The target was anthocyanidin 3-O-glucoside 5-O-glucosyltransferase, a flowering-plant enzyme that adds glucose to anthocyanin pigments. The site was a mostly helical surface, with aromatic and aliphatic side chains among polar and charged ones.

Target sequence: MAKFLPVRTIGPTIPSWYLDNVVPDDKSYGLSSFKPVTEPCTTWLNKQPKRSVIYVSFGSFAQPGADQMREVALALKTTQIKFLWVVRASEEAKLPENYRDETPQEKGLIVTWCNQLDVLAHEAVGCFITHCGWNSTLEALSLGVPMVGLPQWSDQSTNAKFVGDVWKTGVKGEADESGVVRRDEIIRCVERVMTGESGEEIRRRAMEWGKLAREAVDKGGSSDTNIQEFVCGLSRAS

Starting design, a 75-residue minibinder: LRGLSARELFLIFLGIMIERGIVSLASVRPDRDPDGRPIIVIKMRDANGDPLARVELSDDPNVITMHELTEEDLQ

Predicted structure:
């Protein structure tokens, strides 16, 4: 159980002080002291065609190793598909030398932070490359966003199995013997998710799951009463 | 969907998966983690009846712990 402390710390709630700020309707859930005042992600995404952008994030806590980051960077450089990538400042050194300078902004936007829910909800996003942390996975599923899973540690491999085999709203990248998903495999996964008949079917299923979640919430499935009734039922069965 | 915890979202999707026959519950039992904290353990099978996952839900609504499930774990 102690081995899962990183998973527990990776899925923090939106800080209460942020929700109590002067912008209560803001769907942002990060710490306001850490994000820029502007929303460059939304401005950039507004210029992009529907379903045309790869969004990349490995969460805010434990980051991929340098080999994995390099393979992602080179895959994104090679593909013709535009990307938005969240790379924390502390992780910049894992990128290939001069990578940010050699990435034209019309090809890709590299930021240190973004409002993930706003990005995932944006119509330009066609694919989410994710470590499959449970919070990010559930957010993408609820917003109807197809995923490419690059699990890094902990329960993320099991979560990626749900994406590919249970919900079928994405694909799991196949790691090599060192645990790294190589650039050719990343490109193959992105193409399966975003193009052709496979991409159309994955997107249809992702949208269906998003619709089902919204309908469940609209029917009162989100109330604490419904959750408490489920939990109380479990207690009585014991 | 805004303001829902990970536990709330998971339970919503679990309900949808069960209703659609995509998963079934092998067991749902109260338990305690190694630190003695109360948890609820959910064991799931896939649509073929094979072991799928073991999920631990705690009193922290934003922490969900997942494990692989084997046939041995169900007996």
């Amino acid at each position: 159980m102690a081995k899962f402390l990183p998973v527990r710390t990776i899925g923090p709630t939106i800080p209460s002080w942020y929700l109590d700020n002067v912008v209560p309707d803001d769907k942002s859930y990060g710490l306001s002291s850490f994000k820029p005042v502007t929303e460059p992600c939304t401005t950039w995404l507004n210029k992009q065609p529907k379903r045309s952008v790869i969004y990349v994030s490995f969460g805010s806590f434990a980051q991929p190793g340098a080999d994995q980051m390099r393979e992602v960077a080179l895959a994104l450089k090679t593909t013709q598909i535009k990307f938005l990538w969240v790379v924390r400042a502390s992780e910049e050194a894992k990128l290939p030398e001069n990578y940010r300078d050699e990435t034209p902004q019309e090809k890709g936007l590299i930021v240190t932070w973004c409002n993930q829910l706003d990005v995932l909800a944006h119509e330009a996003v066609g694919c989410f490359i994710t470590h499959c942390g449970w919070n990010s996975t559930l957010e993408a599923l609820s917003l109807g966003v197809p995923m490419v899973g690059l699990p890094q540690w902990s329960d993320q491999s099991t979560n990626a199995k749900f994406v590919g085999d249970v919900w079928k709203t994405g694909v799991k990248g196949e790691a090599d013997e060192s645990g790294v998903v190589r650039r050719d495999e990343i490109i193959r996964c992105v193409e399966r998710v975003m193009t052709g008949e496979s991409g159309e079917e994955i997107r249809r299923r992702a949208m269906e799951w998003g619709k089902l979640a919204r309908e469940a919430v609209d029917k009162g499935g989100s109330s604490d009463t419904n959750i408490q009734e489920f939990v109380c039922g479990l207690s009585r069965a014991s | 969907l805004r303001g829902l915890s990970a536990r709330e979202l998971f339970l919503i999707f679990l309900g949808i998966m069960i209703e659609r026959g995509i998963v079934s519950l092998a067991s749902v039992r109260p338990d305690r983690d190694p630190d003695g904290r109360p948890i609820i353990v959910i064991k799931m099978r896939d649509a073929n009846g094979d072991p799928l996952a073991r999920v631990e839900l705690s009193d922290d609504p934003n922490v969900i712990t997942m494990h692989e499930l084997t046939e041995e774990d169900l007996q």

All structures and outcomes described here were computed, and none was checked by experiment.

The binder's first helix lay against target L138, W209 and A213, while its strands reached target W134 and F162. Each trial made substitutions in the best design so far.

## Trial 1: L4F, F10V, R54L

Introducing L4F, F10V and R54L gave much looser predicted binding than the starting design. In a binder loop, F4 rested on target V217, which leucine had only grazed. Helix position 10 still met target W134, and strand position 54 had no steady partner in either form. Valine may have covered the tryptophan less well than phenylalanine, but its effect was not isolated. The starting design was retained.

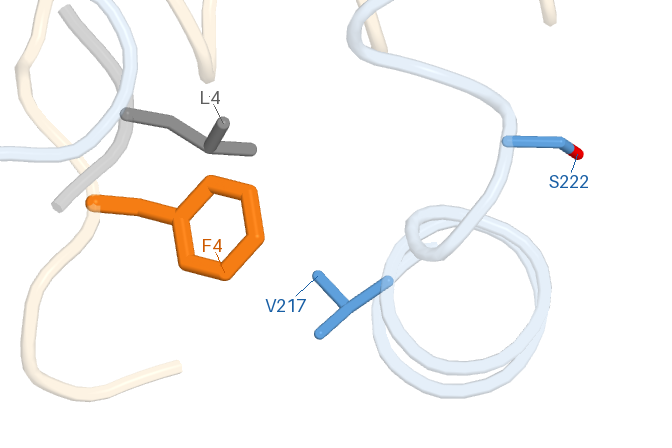
L4F beside target V217 and S222, with the old side chain in gray, the new one in orange and target residues in blue. Here and below, any dashes link polar atoms that lie close in one sampled model; the discussion ignores those that don't recur across predictions.

## Trial 2: H67F, E68H

The binder bearing H67F and E68H was predicted to stick about as well as the best design so far. Both strand positions only brushed target T158, before and after, which may explain their tolerance of different chemistry. Neither substitution was kept.

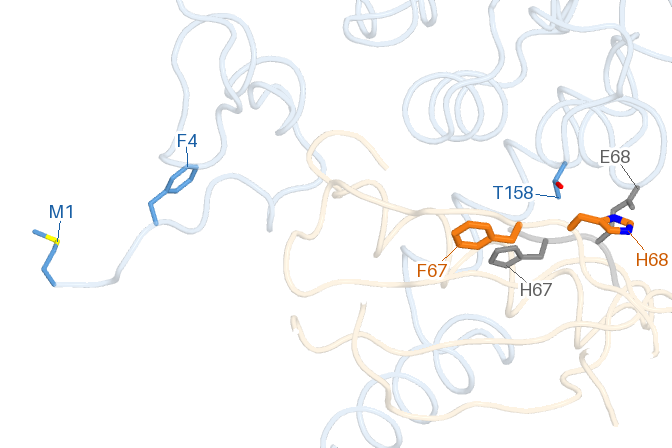
H67F and E68H with target M1, F4 and T158.

## Trial 3: E8D, A53R

The computed effect of E8D and A53R on binding was unfavorable. Helix residue E8 had leaned on target I227, close to the like charge of target D224, whereas the shorter aspartate scarcely reached I227. On a strand, R53 traded alanine's contact with target F162 for packing on target T158 and a hydrogen bond to target N159. The new bond apparently did not offset packing lost as the binder shifted, and the pair was dropped.

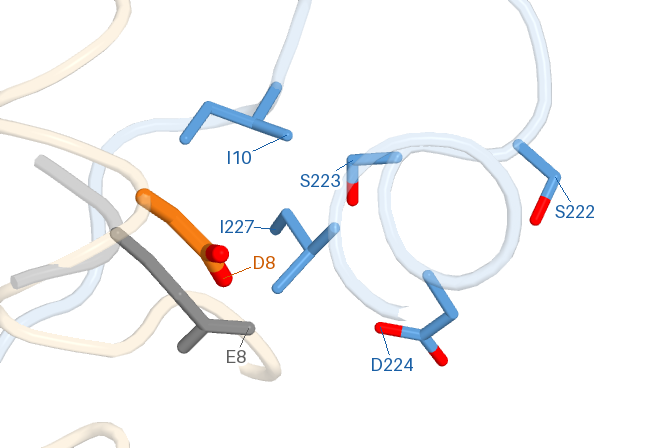
E8D near target S223, D224 and I227.

## Trial 4: F10E, M17H, I42S

Within the binder, F10E, M17H and I42S sharply decreased predicted affinity. The variant could not be placed reliably and was discarded. Helix residue F10 had covered target W134, and M17 had nestled among target F162, W167 and W209, so polar replacements plausibly suited these aromatic surfaces poorly. Strand residue I42 had no lasting target contact, but may have supported the fold.

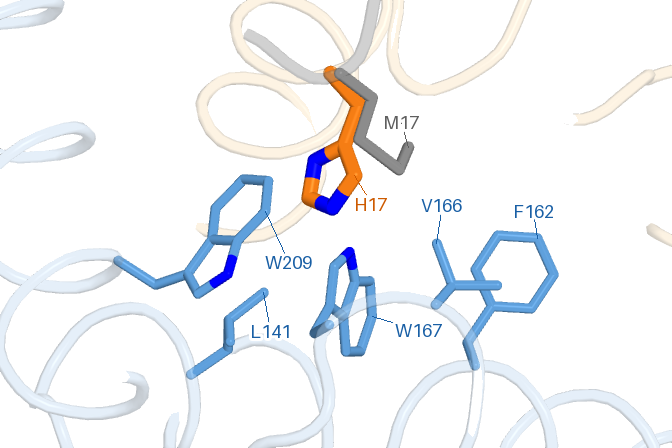
M17H, laid onto the earlier design's pose, with target F162, W167 and W209.

## Trial 5: L52W, V63S

For L52W and V63S, the modelled consequence was a loss in complex formation. Strand residue L52 had touched target K161, F162 and V166. Tryptophan kept the last two, and neighboring binder A53 lost target F162, perhaps because of the added bulk. Loop position 63 stayed clear of the target. Neither change was adopted.

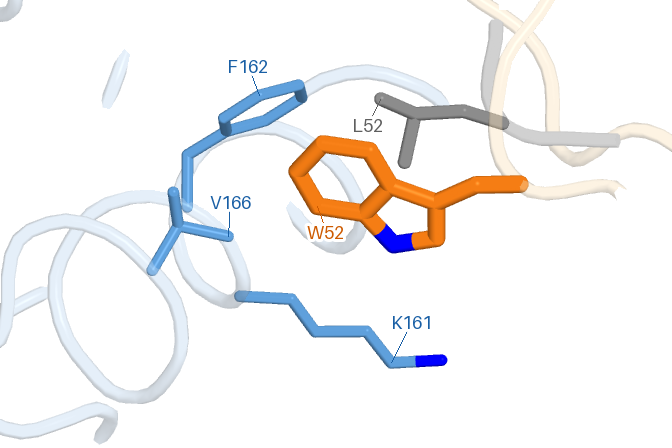
L52W with target K161, F162 and V166.

## Trial 6: M17F, D33E, M44V

With M17F, D33E and M44V introduced, predicted binding became far looser. No dependable arrangement of the complex emerged, and the set was rejected. Strand residues D33 and M44 had made little or no target contact. A rigid ring at position 17 may have fitted the target's aromatic cluster less well than flexible methionine, although the strand changes could also have mattered.

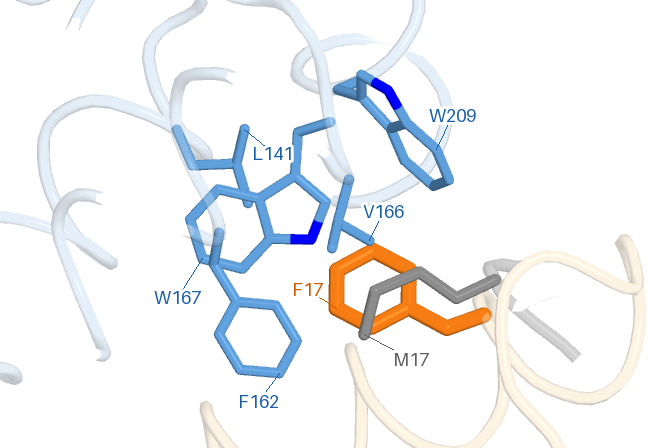
M17F with target F162, W167 and W209.

## Trial 7: L52D, N62L

The binder carrying L52D and N62L was expected to stick worse than the best design so far. D52 retained target F162 but lost target K161 and V166, as might be expected of a short, charged side chain replacing a greasy one. Loop position 62 exchanged glancing contacts with target T13 and N135 for one with target W17. Both were set aside.

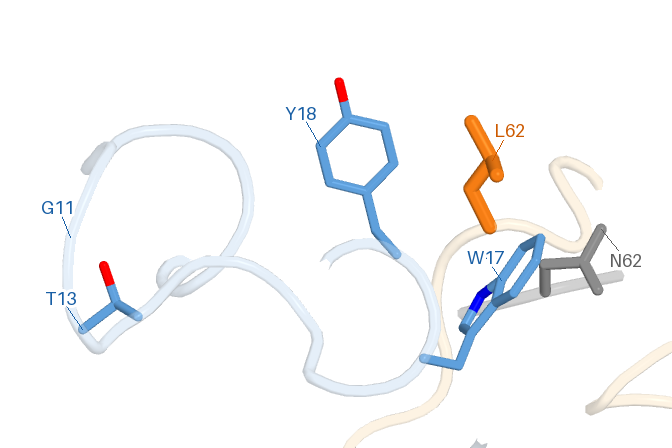
N62L near target T13 and W17.

## Trial 8: I40T, T65S

The predicted effect of I40T and T65S on binding was essentially null. Strand residue I40 had skimmed target V231, and threonine settled against target I227 instead. On another strand, position 65 kept its hydroxyl and its faint contact with target D155. Little packing seemed to be at stake, and the starting design remained in place.

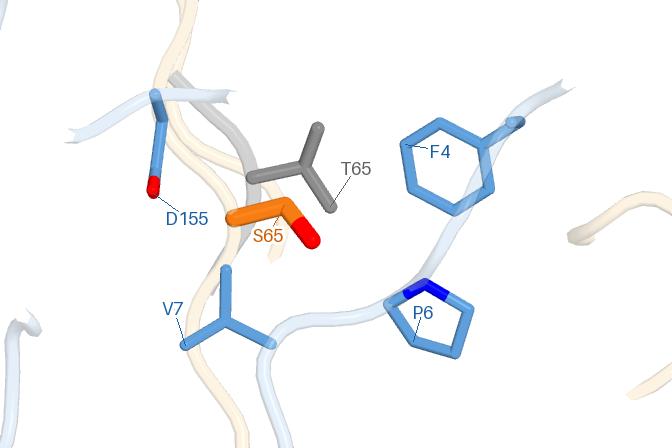
T65S near target P6, V7 and D155.

## Trial 9: F13Y, I39F

The F13Y and I39F changes increased the binder's predicted affinity. Helix residue F13 had sat among target L138, L141, S142, W209 and A213. Tyrosine kept all but L138 and added hydrogen bonds to the backbone of target L141, S142 and W209. Its hydroxyl probably satisfied polar backbone groups in an otherwise largely hydrophobic pocket. Strand position 39 had no steady target contact either way, though a contribution could not be excluded. Both substitutions were carried forward.

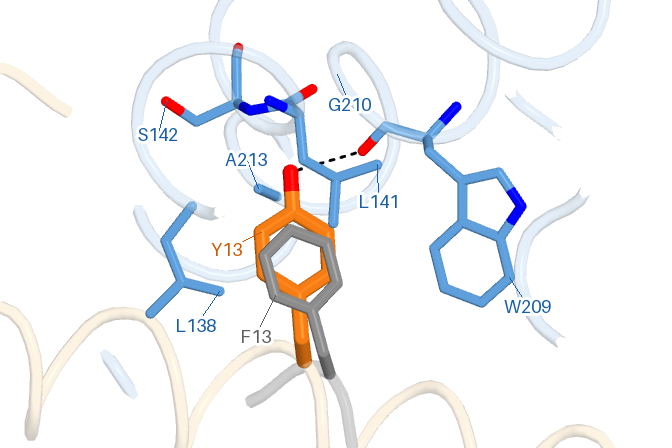
F13Y with target L141, S142, W209 and A213.

## Trial 10: L52W, M66L

L52W with M66L brought a large loss in modelled complex formation. Position 52 touched target F162 and V166 before and after. Strand residue L66 still met target W134, T158 and F162, but lost methionine's packing and backbone hydrogen bond with target D155. Binder M17 also left target F162. The two new shapes may have unsettled this patch together, and neither was kept.

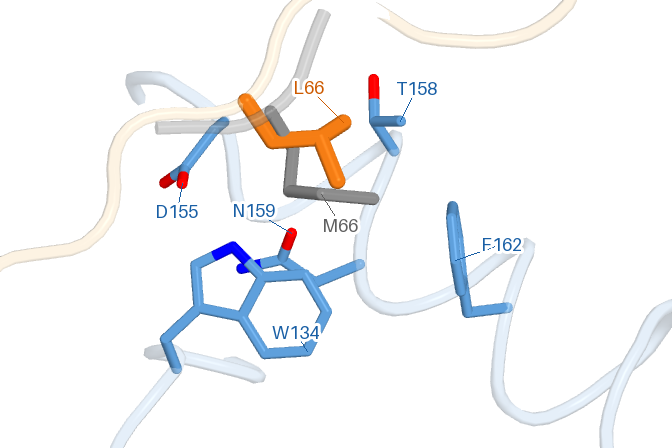
M66L with target W134, D155, T158 and F162.

## Trial 11: A6P, E8Q, I40T

Introducing A6P, E8Q and I40T left predicted binding about steady. In the helix, P6 pressed on target N135, which alanine had only brushed, and Q8 reached target I227, whereas E8 by now had no stable partner. Position 40 lost its packing on target V231, and binder M66 lost its backbone hydrogen bond to target D155. Gains and losses may have cancelled, and the set was not retained.

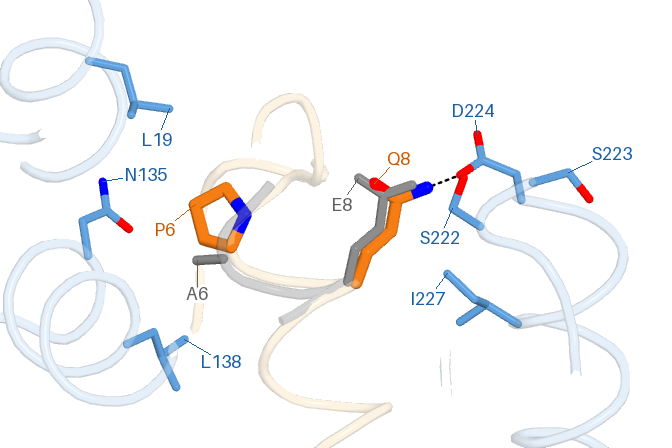
E8Q and A6P with target N135, D224 and I227.

## Trial 12: Y13F, M66L

The binder bearing Y13F and M66L was modelled as sticking worse than the best design so far. Removing the hydroxyl at position 13 removed its hydrogen bonds to the target backbone, although the ring stayed in its pocket. L66 kept the backbone bond to target D155 but stopped packing against that residue. Either loss could have contributed, and Y13 and M66 stayed.

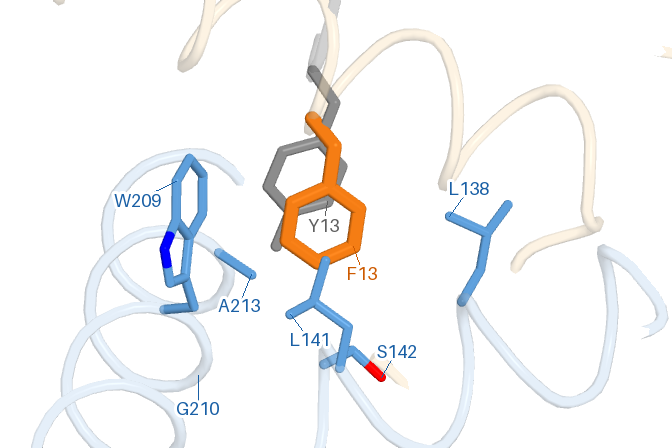
Y13F with target L141, S142 and W209.

## Trial 13: E8Q, G15A, L52W

E8Q, G15A and L52W had an unfavorable computed effect on binding. Helix positions 8 and 15, previously without steady partners, gained target I227 and F230 respectively, while W52 kept leucine's contacts with target F162 and V166. These contacts did not explain the decline, although every variant containing W52 had fared poorly. The set was dropped.

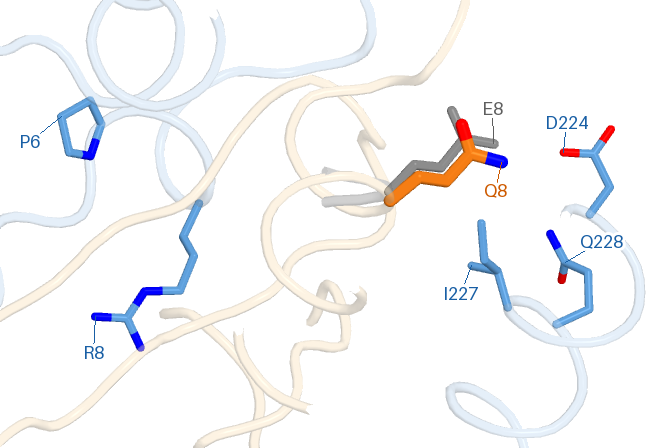
E8Q near target D224, I227 and Q228.

## Trial 14: A6P, Y13F

Within the binder, A6P and Y13F decreased predicted affinity. P6 again rested on target N135, and F13 again filled its pocket without hydrogen bonds. Since A6P had been tolerated in trial 11, albeit in different company, the missing hydroxyl was the likelier cause. Neither was kept.

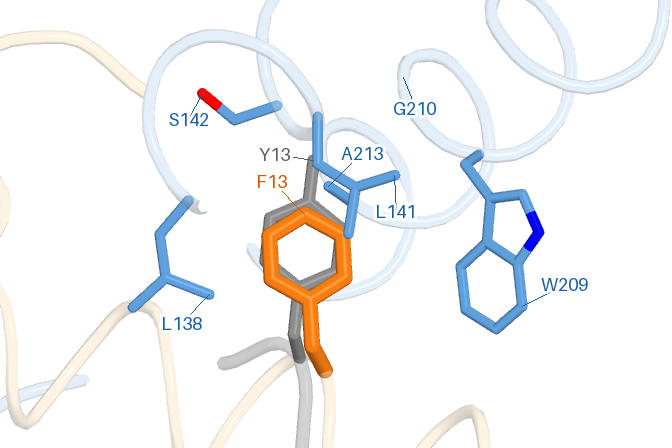
Y13F among target L138, S142, W209 and A213.

## Trial 15: R2L, I40F, A53V

For R2L, I40F and A53V, the modelled consequence was a gain in complex formation. Loop residue R2 had touched target L117 and formed a salt bridge with target D118, whereas leucine lay against target E139 and L143. On the strands, position 40 moved from target V231 to S235, and V53 kept alanine's partner, target F162. As the binder shifted, its Y13 gained target L138 and a hydrogen bond to the side chain of target S142. Added hydrophobic surface may have improved the fit, but no substitution could be credited alone. All three were carried forward.

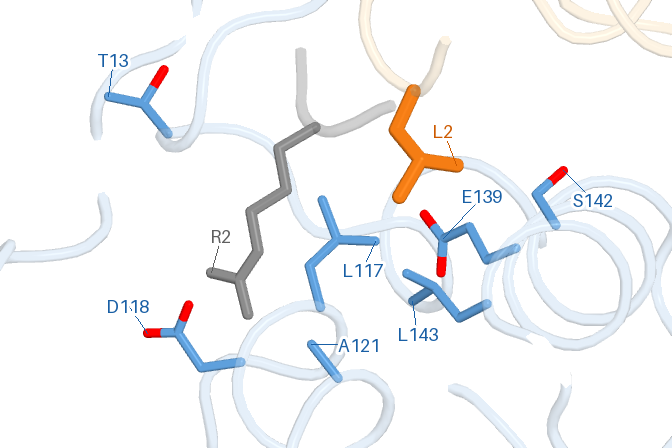
R2L with target L117, D118, E139 and L143.

## Trial 16: L4Q, N62V

Introducing L4Q and N62V made predicted binding much looser. Loop position 4 only skimmed the target in either form. Loop residue N62 had by now formed a backbone hydrogen bond to target N135, which vanished with valine, and binder Y13 lost its bond to the target S142 side chain. Branched valine may have altered the loop's shape, though its effect was not separated from that of Q4. Both were rejected.

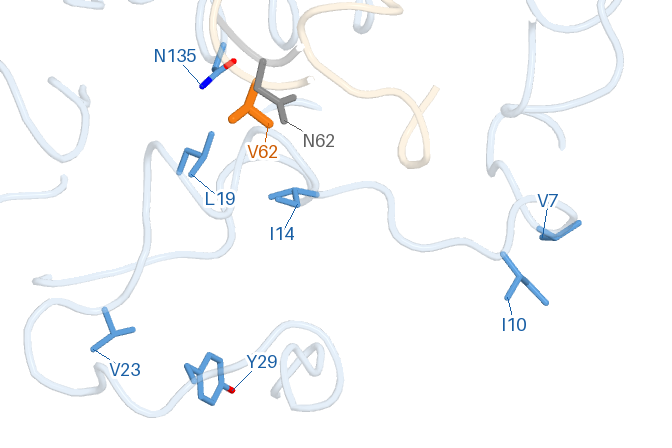
N62V near target I14, L19 and N135.

## Trial 17: Y13F, F40T, V63Q

The binder carrying Y13F, F40T and V63Q was predicted to stick far worse than the best design so far. F13 lacked tyrosine's hydrogen bonds to target S142, and the smaller T40 hardly reached target S235. Binder I12 and I16 both left target A213. A new contact between loop residue Q63 and target V7 apparently could not compensate, and the set was discarded.

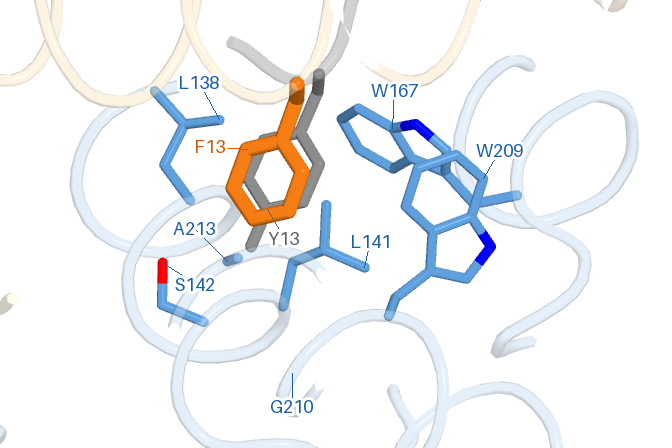
Y13F with target S142, W167 and W209.

## Trial 18: L2Q, L9Y, Y13P

The computed effect of L2Q, L9Y and Y13P on binding was strongly unfavorable. No trustworthy placement was found, so new contacts could not be read. L2 had lain on target E139 and L143, and helix residue L9 on target L138. Proline at position 13 removed both ring and hydroxyl and probably distorted the helix, while polar Q2 and bulky Y9 may have added to the damage. None was kept.

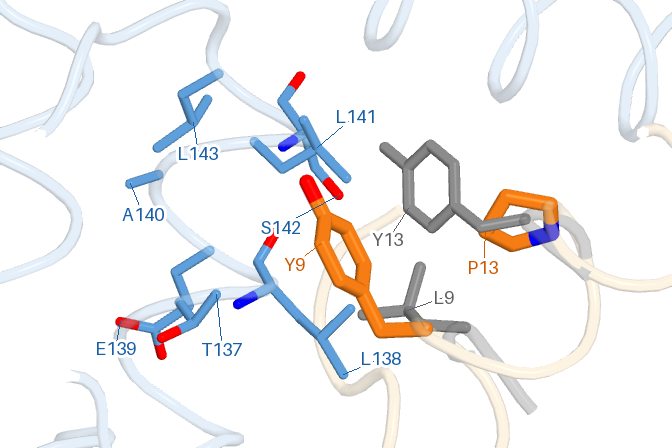
Y13P and L9Y, laid onto the earlier design's pose, with target L138, L141 and S142.

## What the predictions favored

The best design overall came from trial 15. It carried R2L, F13Y, I39F, I40F and A53V, had a confidently modelled interface, and was predicted to bind better than the start.

Final sequence: LLGLSARELFLIYLGIMIERGIVSLASVRPDRDPDGRPFFVIKMRDANGDPLVRVELSDDPNVITMHELTEEDLQ

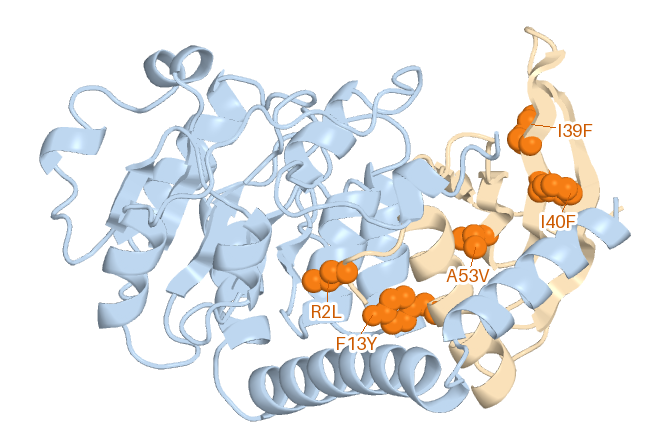
The whole final complex, with the target in pale blue, the binder in pale orange and side chains that differ from the start as orange spheres.

The predictions favored a hydrophobic binder helix centered on Y13, with its ring among target L138, L141, W167, W209 and A213 and hydrogen bonds to target S142. Around it, binder L9 met target L138, aromatic F10 covered target W134, and L11 reached target F230. Binder I16 and flexible M17 shared target W209, and R20 formed a salt bridge with target E208.

Outside the helix, they favored nonpolar binder side chains: L2 on target L143, F40 on target S235, L52 on target V166, V53 on target F162, and M66 across target W134, T158 and F162. Binder N62 and M66 added backbone hydrogen bonds to target N135 and D155 respectively.

Because substitutions came in groups, the warnings remained inferences. The predictions disfavored designs that lost tyrosine at binder position 13, replaced L4, F10, M17, N62 or M66, or put tryptophan or aspartate at position 52. Hydrophobic side chains of a fitting shape, with hydrogen bonds preserved beside them, appeared to suit this target best.